# Substitutions in a nanobody designed against DNA topoisomerase IV

The target was DNA topoisomerase IV from Bacteroidota, possibly a single domain of it.

Target sequence: MKKLLILPLLLLLASCYNQERNCKDFKTGKFTFTQVIDSVQKTSTFERSENLQIETFEGKTDTASVRWVNDCECVLQKLNPKNMQEKKSISMRIVTTKKNTYTFEYSYVGEAKKEKGTVTKID

Starting nanobody sequence: EVQLVESGGGLVQPGGSLTLSCAASGFIVSTYIMAWYRQAPGKKRELVAFITPEGEINYMDSVKGRFTISRDNAKNSVYLQMNSLRAEDTAVYYCAAWDVEEAGWSWGQGTLVTVSS

Co-folded model of the target and the binder:
Amino acid sequence: MKKLLILPLLLLLASCYNQERNCKDFKTGKFTFTQVIDSVQKTSTFERSENLQIETFEGKTDTASVRWVNDCECVLQKLNPKNMQEKKSISMRIVTTKKNTYTFEYSYVGEAKKEKGTVTKID
Amino acid sequence: EVQLVESGGGLVQPGGSLTLSCAASGFIVSTYIMAWYRQAPGKKRELVAFITPEGEINYMDSVKGRFTISRDNAKNSVYLQMNSLRAEDTAVYYCAAWDVEEAGWSWGQGTLVTVSS
Repeated sequence: MKKLLILPLLLLLASCYNQERNCKDFKTGKFTFTQVIDSVQKTSTFERSENLQIETFEGKTDTASVRWVNDCECVLQKLNPKNMQEKKSISMRIVTTKKNTYTFEYSYVGEAKKEKGTVTKID
Repeated sequence: EVQLVESGGGLVQPGGSLTLSCAASGFIVSTYIMAWYRQAPGKKRELVAFITPEGEINYMDSVKGRFTISRDNAKNSVYLQMNSLRAEDTAVYYCAAWDVEEAGWSWGQGTLVTVSS
């Protein structure tokens, strides 16, 4: 078990390692997001420009302003909120990147509940 | 047929002003997300400003306070008023409309803006 003695030391050093992130590759482009809703796979598409995100889902369009606070984190604000909850800003953070995909966390600013997902860049 | 025709580009001195116009046909501009993009030589096309059907407006940081997007529904046109122009504003400017059916932008042909002494 020689490798187990090295592994604990590497894990201590790994607390200083960050998973490689190429967040700038995902600041703009066309993307898909797929989730399971009521046991049915649903896919939305969205396009992101530097300060605008447009999502299309089931023939409906949602728009949000985008403000990047660093390379990997942005604040989203719906441009047409339908209720008080949607008036709240959304903090989104890219957690990992791999080739043409990223994982993310988001939450409404001031709320502890976080949602997670995976997005694919399609151009 | 959806068409977007930009005009008003040209050569201007630093500190000068230009008004870009985008005349649309085949759709009603007030029901679409309308945007101005620009592309400088060797750079990616970047969003400059947009206006939503609901009248929400936003600008890229480097043009805030200098550029104004507006829309004239009677003329079915969108404008970009550019003031206090700088050399880094030199680019081909494109009018764009969000096509929900294609889930993408429809583009005009562009108008060149050159800011130079």

All structures and binding effects were predicted by computation, and none was measured experimentally.

Mutant 1. One would expect W98M, compared with the starting design as the first reference, to bind the target more weakly. In the binder's CDR3 loop, W98 had rested against target E47 and I54, whereas the mutant could not be placed reliably on the target. A flexible methionine probably made a poor substitute for the broad, rigid indole ring.

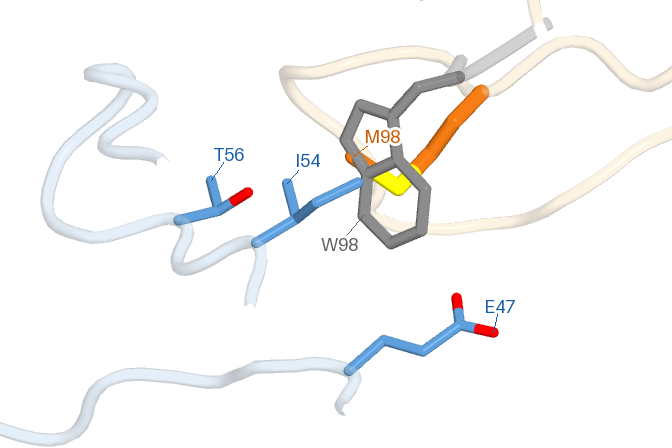
W98M is shown with target E47, I54 and T56, with the old side chain gray, the new one orange and target residues blue. Dashes in these pictures mark polar contacts in a single prediction; only those that persist from model to model count as bonds in the text.

Mutant 2. The pair I33H/W98F was predicted to weaken binding. The binder's I33, in CDR1, had packed against target I54 and T63, so both substitutions altered residues that met I54. No dependable binding arrangement emerged. Added polarity and a smaller ring could each have hurt, but this mutant did not separate them.

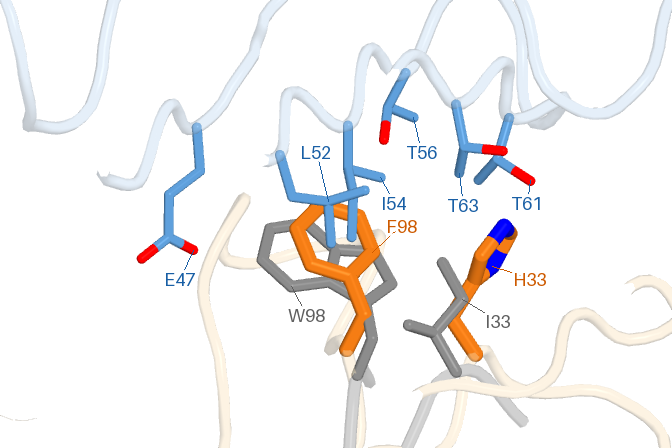
I33H/W98F is shown with target E47, L52, I54, T56, T61 and T63.

Mutant 3. Given V100Q/W105H in CDR3, predicted binding dropped. Binder V100 had only grazed target G59 and T61, while W105 had hydrogen-bonded to target E47 and lain against L52 and I54. The mutant's placement was uncertain. Losing the large tryptophan surface was a plausible cause, although the glutamine may have contributed.

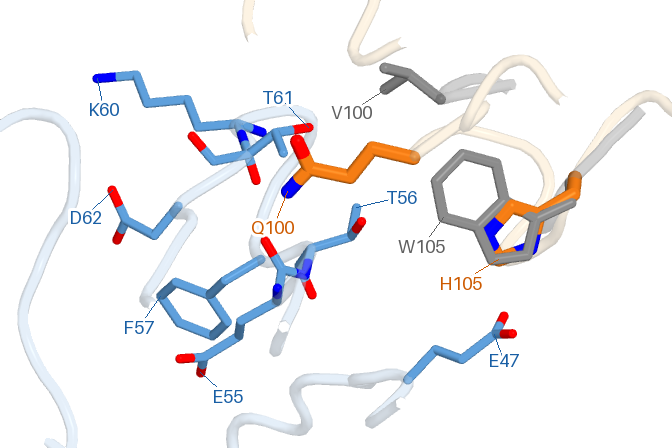
V100Q/W105H is laid onto the reference's pose, near target residues including E47, T56, K60 and T61.

Mutant 4. For E56N in CDR2, the computed affinity improved. The glutamate had scarcely reached target L79, but the asparagine packed against it and hydrogen-bonded to its backbone. Binder A103 also gained contact with target T56. A shorter, neutral side chain may have sat more comfortably beside the leucine, and this mutant became the reference.

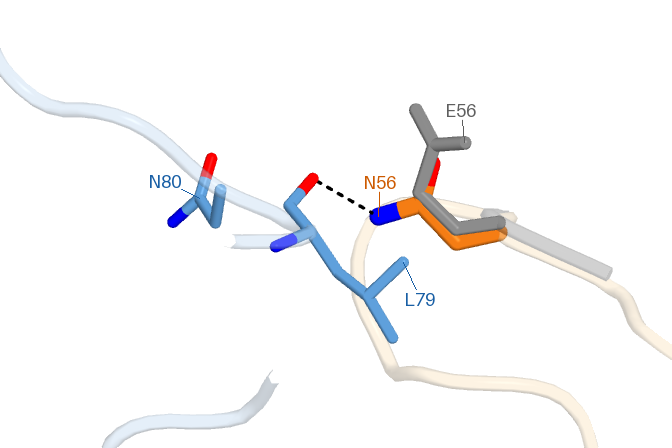
E56N is shown with target L79 and N80.

Mutant 5. Once E102I was introduced, the nanobody was predicted to bind about as tightly as the reference. This CDR3 glutamate had lacked a consistent partner, and the isoleucine made a backbone hydrogen bond to target K30. That bond made no use of the hydrophobic side chain and apparently added little, so E102 was kept.

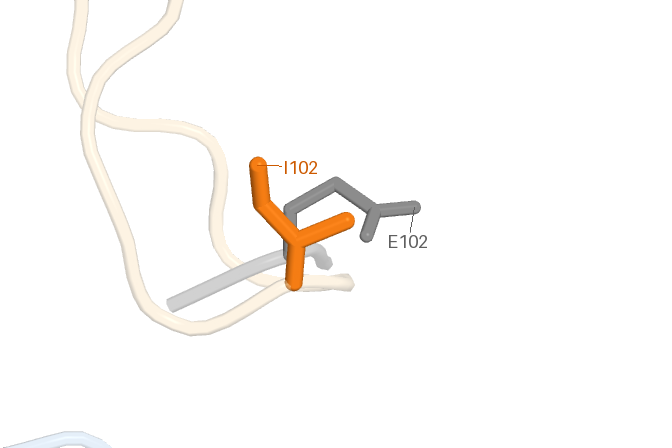
E102I is shown with no target residue close enough to be drawn.

Mutant 6. One would expect W98L to bind far more weakly than the reference. With the tryptophan's packing against target E47 and I54 removed, no convincing complex was obtained. Since leucine is also hydrophobic, the result suggested that this position needed the size and flat shape of the ring as well.

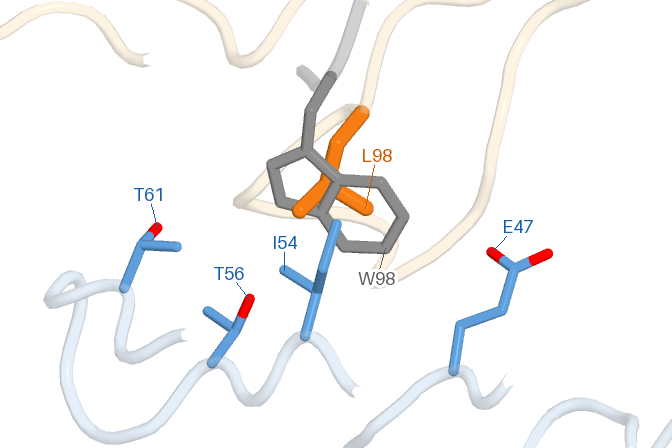
W98L is shown with target E47, I54, T56 and T61.

Mutant 7. Placing E54G in the binder weakened its modelled binding. The CDR2 glutamate had both touched and hydrogen-bonded to target N80, and the glycine mutant had no well-defined position on the target. Glycine removed the side chain and may also have made the loop more flexible.

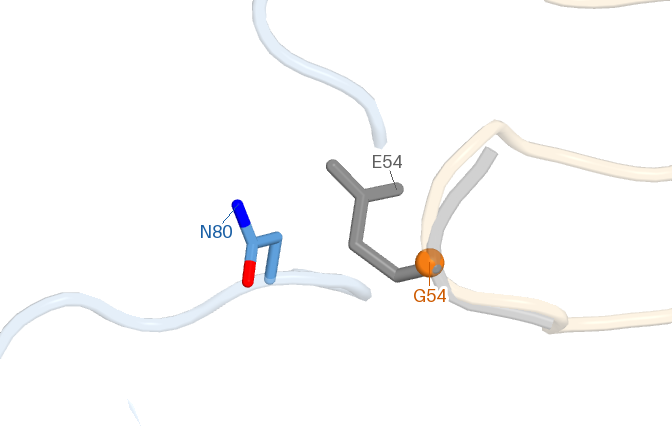
E54G is shown with target N80.

Mutant 8. Predicted binding, given N56V, stayed roughly level. Valine kept the packing against target L79 but lost the hydrogen bond to its backbone, and binder E54 lost its contacts with target N80. Those polar contacts therefore seemed dispensable here, and the earlier gain at position 56 more likely came from packing or from removing the charge. The reference retained N56.

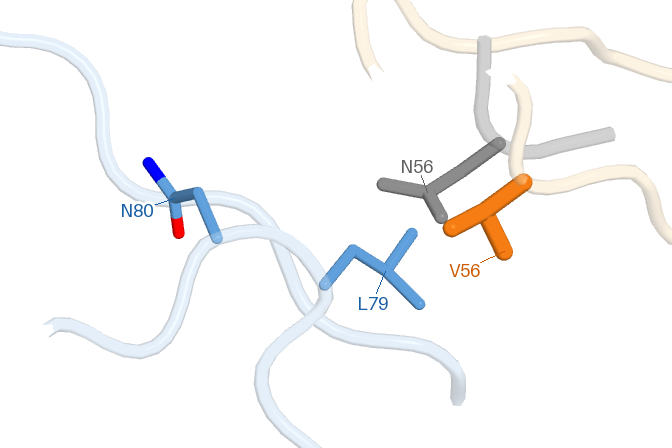
N56V is shown with target L79 and N80.

Mutant 9. For W98F alone, the predicted affinity declined. Phenylalanine still met target I54 but no longer E47, and binder E54 came away from target N80. New hydrogen bonds, from binder N58 to target N51 and from the binder's V100 backbone to target T61, did not compensate. The smaller aromatic ring appeared to do only part of the tryptophan's job.

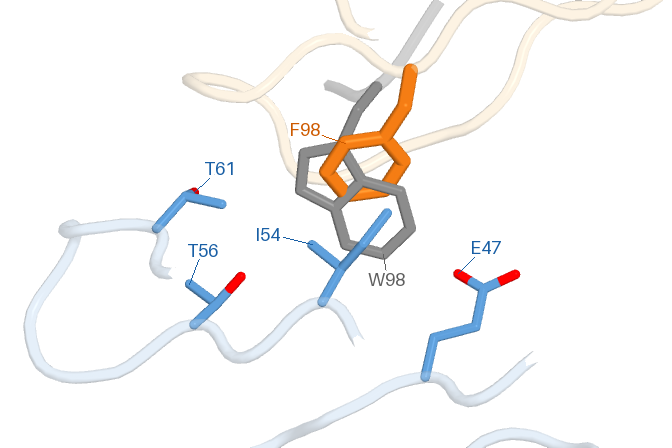
W98F is shown with target E47, I54, T56 and T61.

Mutant 10. Once I33V/E54G was introduced, the nanobody became a weaker binder in the prediction. Valine reached target I54 but not T63, and glycine left only a glancing contact with target N80. In CDR3, W98 gained a hydrogen bond to target T56 and packing against T61, A103 met target T45, and W105 left target I54. Removing E54 had already been unfavorable alone, so the valine's share remained unclear.

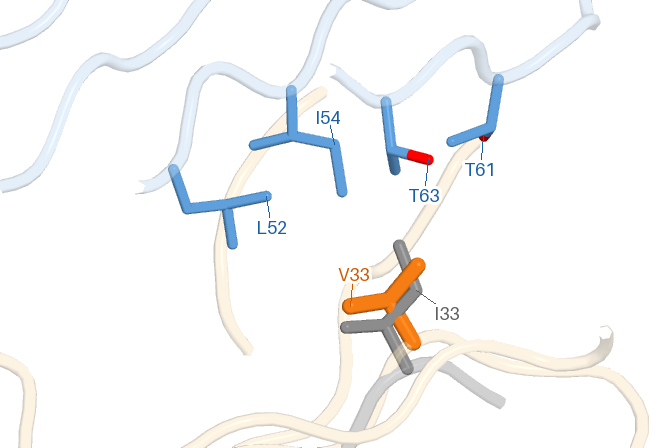
I33V is shown with target L52, I54, T61 and T63.

Mutant 11. One would expect Y59I, compared with the reference, to bind much more weakly. This CDR2 tyrosine had made a backbone hydrogen bond to target N51, and the mutant could not be positioned with confidence. A backbone contact did not explain so large a side-chain effect, though the beta-branched isoleucine may have disturbed the local conformation.

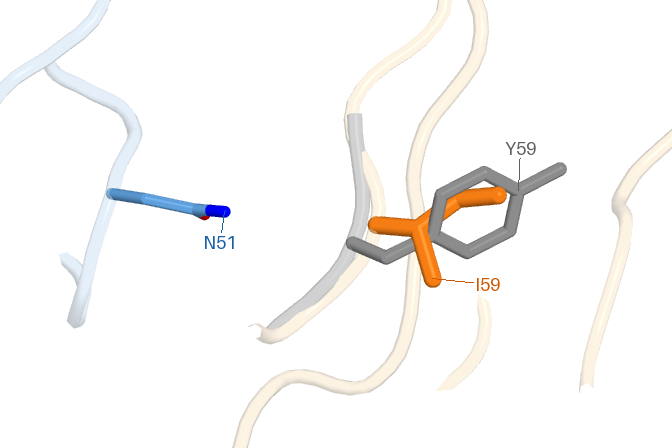
Y59I is shown with target N51.

Mutant 12. Together, Y32R/V100T strengthened the computed binding. Binder position 32, in CDR1, had no persistent target contact before or after. V100 had merely brushed target T56, G59 and T61, whereas threonine packed against K60 and hydrogen-bonded to T61. A hydroxyl on a side chain of similar size plausibly suited this polar patch, but neither substitution was tested alone. Both joined E56N in the new reference.

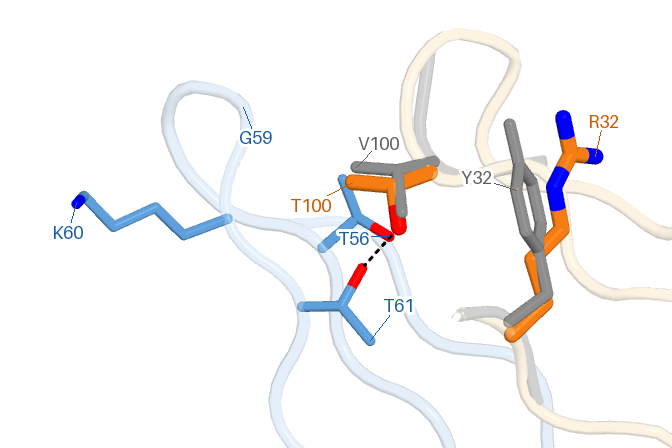
Y32R/V100T is shown with target T56, G59, K60 and T61.

Mutant 13. Given N58D in CDR2, predicted binding rose sharply. The asparagine had lightly touched target N51 and S65, and the aspartate only skimmed N51, so the contacts did not explain the gain. The substitution added a negative charge with little change in shape, leaving electrostatics or loop conformation as possible causes. This mutant became the reference.

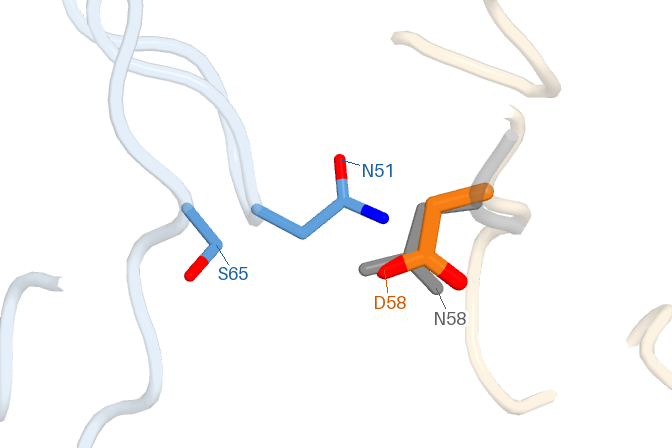
N58D is shown with target N51 and S65.

Mutant 14. For F50R, the modelled affinity declined steeply. The CDR2 phenylalanine had lain against target L52 and L79, and the arginine mutant yielded no trustworthy arrangement. Two leucines offered nothing to balance a positive charge, which probably made arginine costly to bury.

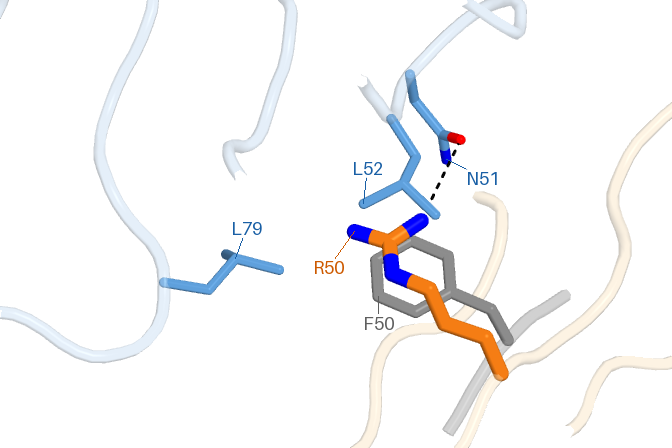
F50R is shown with target N51, L52 and L79.

Mutant 15. Once I33R was introduced, the nanobody was predicted to become a far weaker binder. Isoleucine had fitted against target I54 and T63, but with arginine the binding geometry was unresolved. The long, charged side chain was probably ill suited to this compact, largely nonpolar contact.

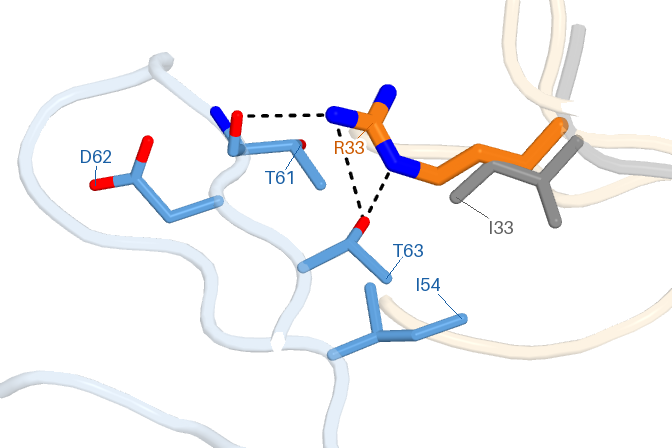
I33R is shown with target I54, T61, D62 and T63.

Mutant 16. One would expect T52N to bind more weakly than the reference. The CDR2 threonine had made only marginal contact with target L79 and N80. Asparagine hydrogen-bonded to target T63 and N80, while binder E54 lost its own bond to N80. The new bonds may not have repaid the cost of burying an amide and rearranging its neighbors, and T52 was retained.

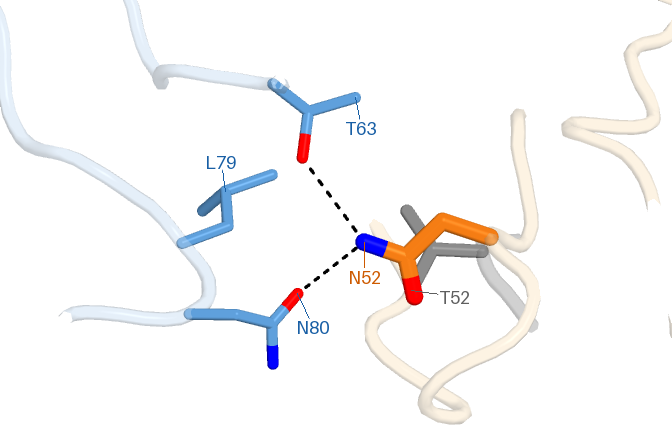
T52N is shown with target T63, L79 and N80.

The best design overall was mutant 13, which carried Y32R/E56N/N58D/V100T. It had a confidently modelled interface and was predicted to bind far better than the starting design.

Final sequence: EVQLVESGGGLVQPGGSLTLSCAASGFIVSTRIMAWYRQAPGKKRELVAFITPEGNIDYMDSVKGRFTISRDNAKNSVYLQMNSLRAEDTAVYYCAAWDTEEAGWSWGQGTLVTVSS

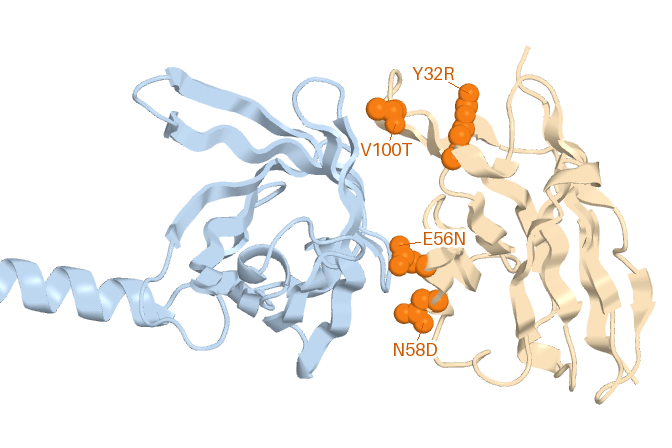
The final complex is shown with the target pale blue, the binder pale orange and the side chains that differ from the start as orange spheres.

For this target, the predictions favored a hydrophobic center, with binder I33, F50, W98 and W105 covering target L52, I54 and L79. Tryptophan outperformed every alternative tried at binder position 98, and W105 also supplied a hydrogen bond to target E47. The binder's framework residues Y37 and L47 contacted target S49, but were never varied.

Around that center, the favored binder had E54 beside target N80, a small neutral residue at 56 against target L79, and T52, D58 and Y59 in the same CDR. It also had T100 beside target K60 and T61, tested only together with binder R32. The predictions argued against shrinking the central tryptophans, putting arginine into the hydrophobic patch, or placing glycine at binder position 54 or isoleucine at 59. An extra hydrogen bond was not in itself a dependable sign of tighter predicted binding.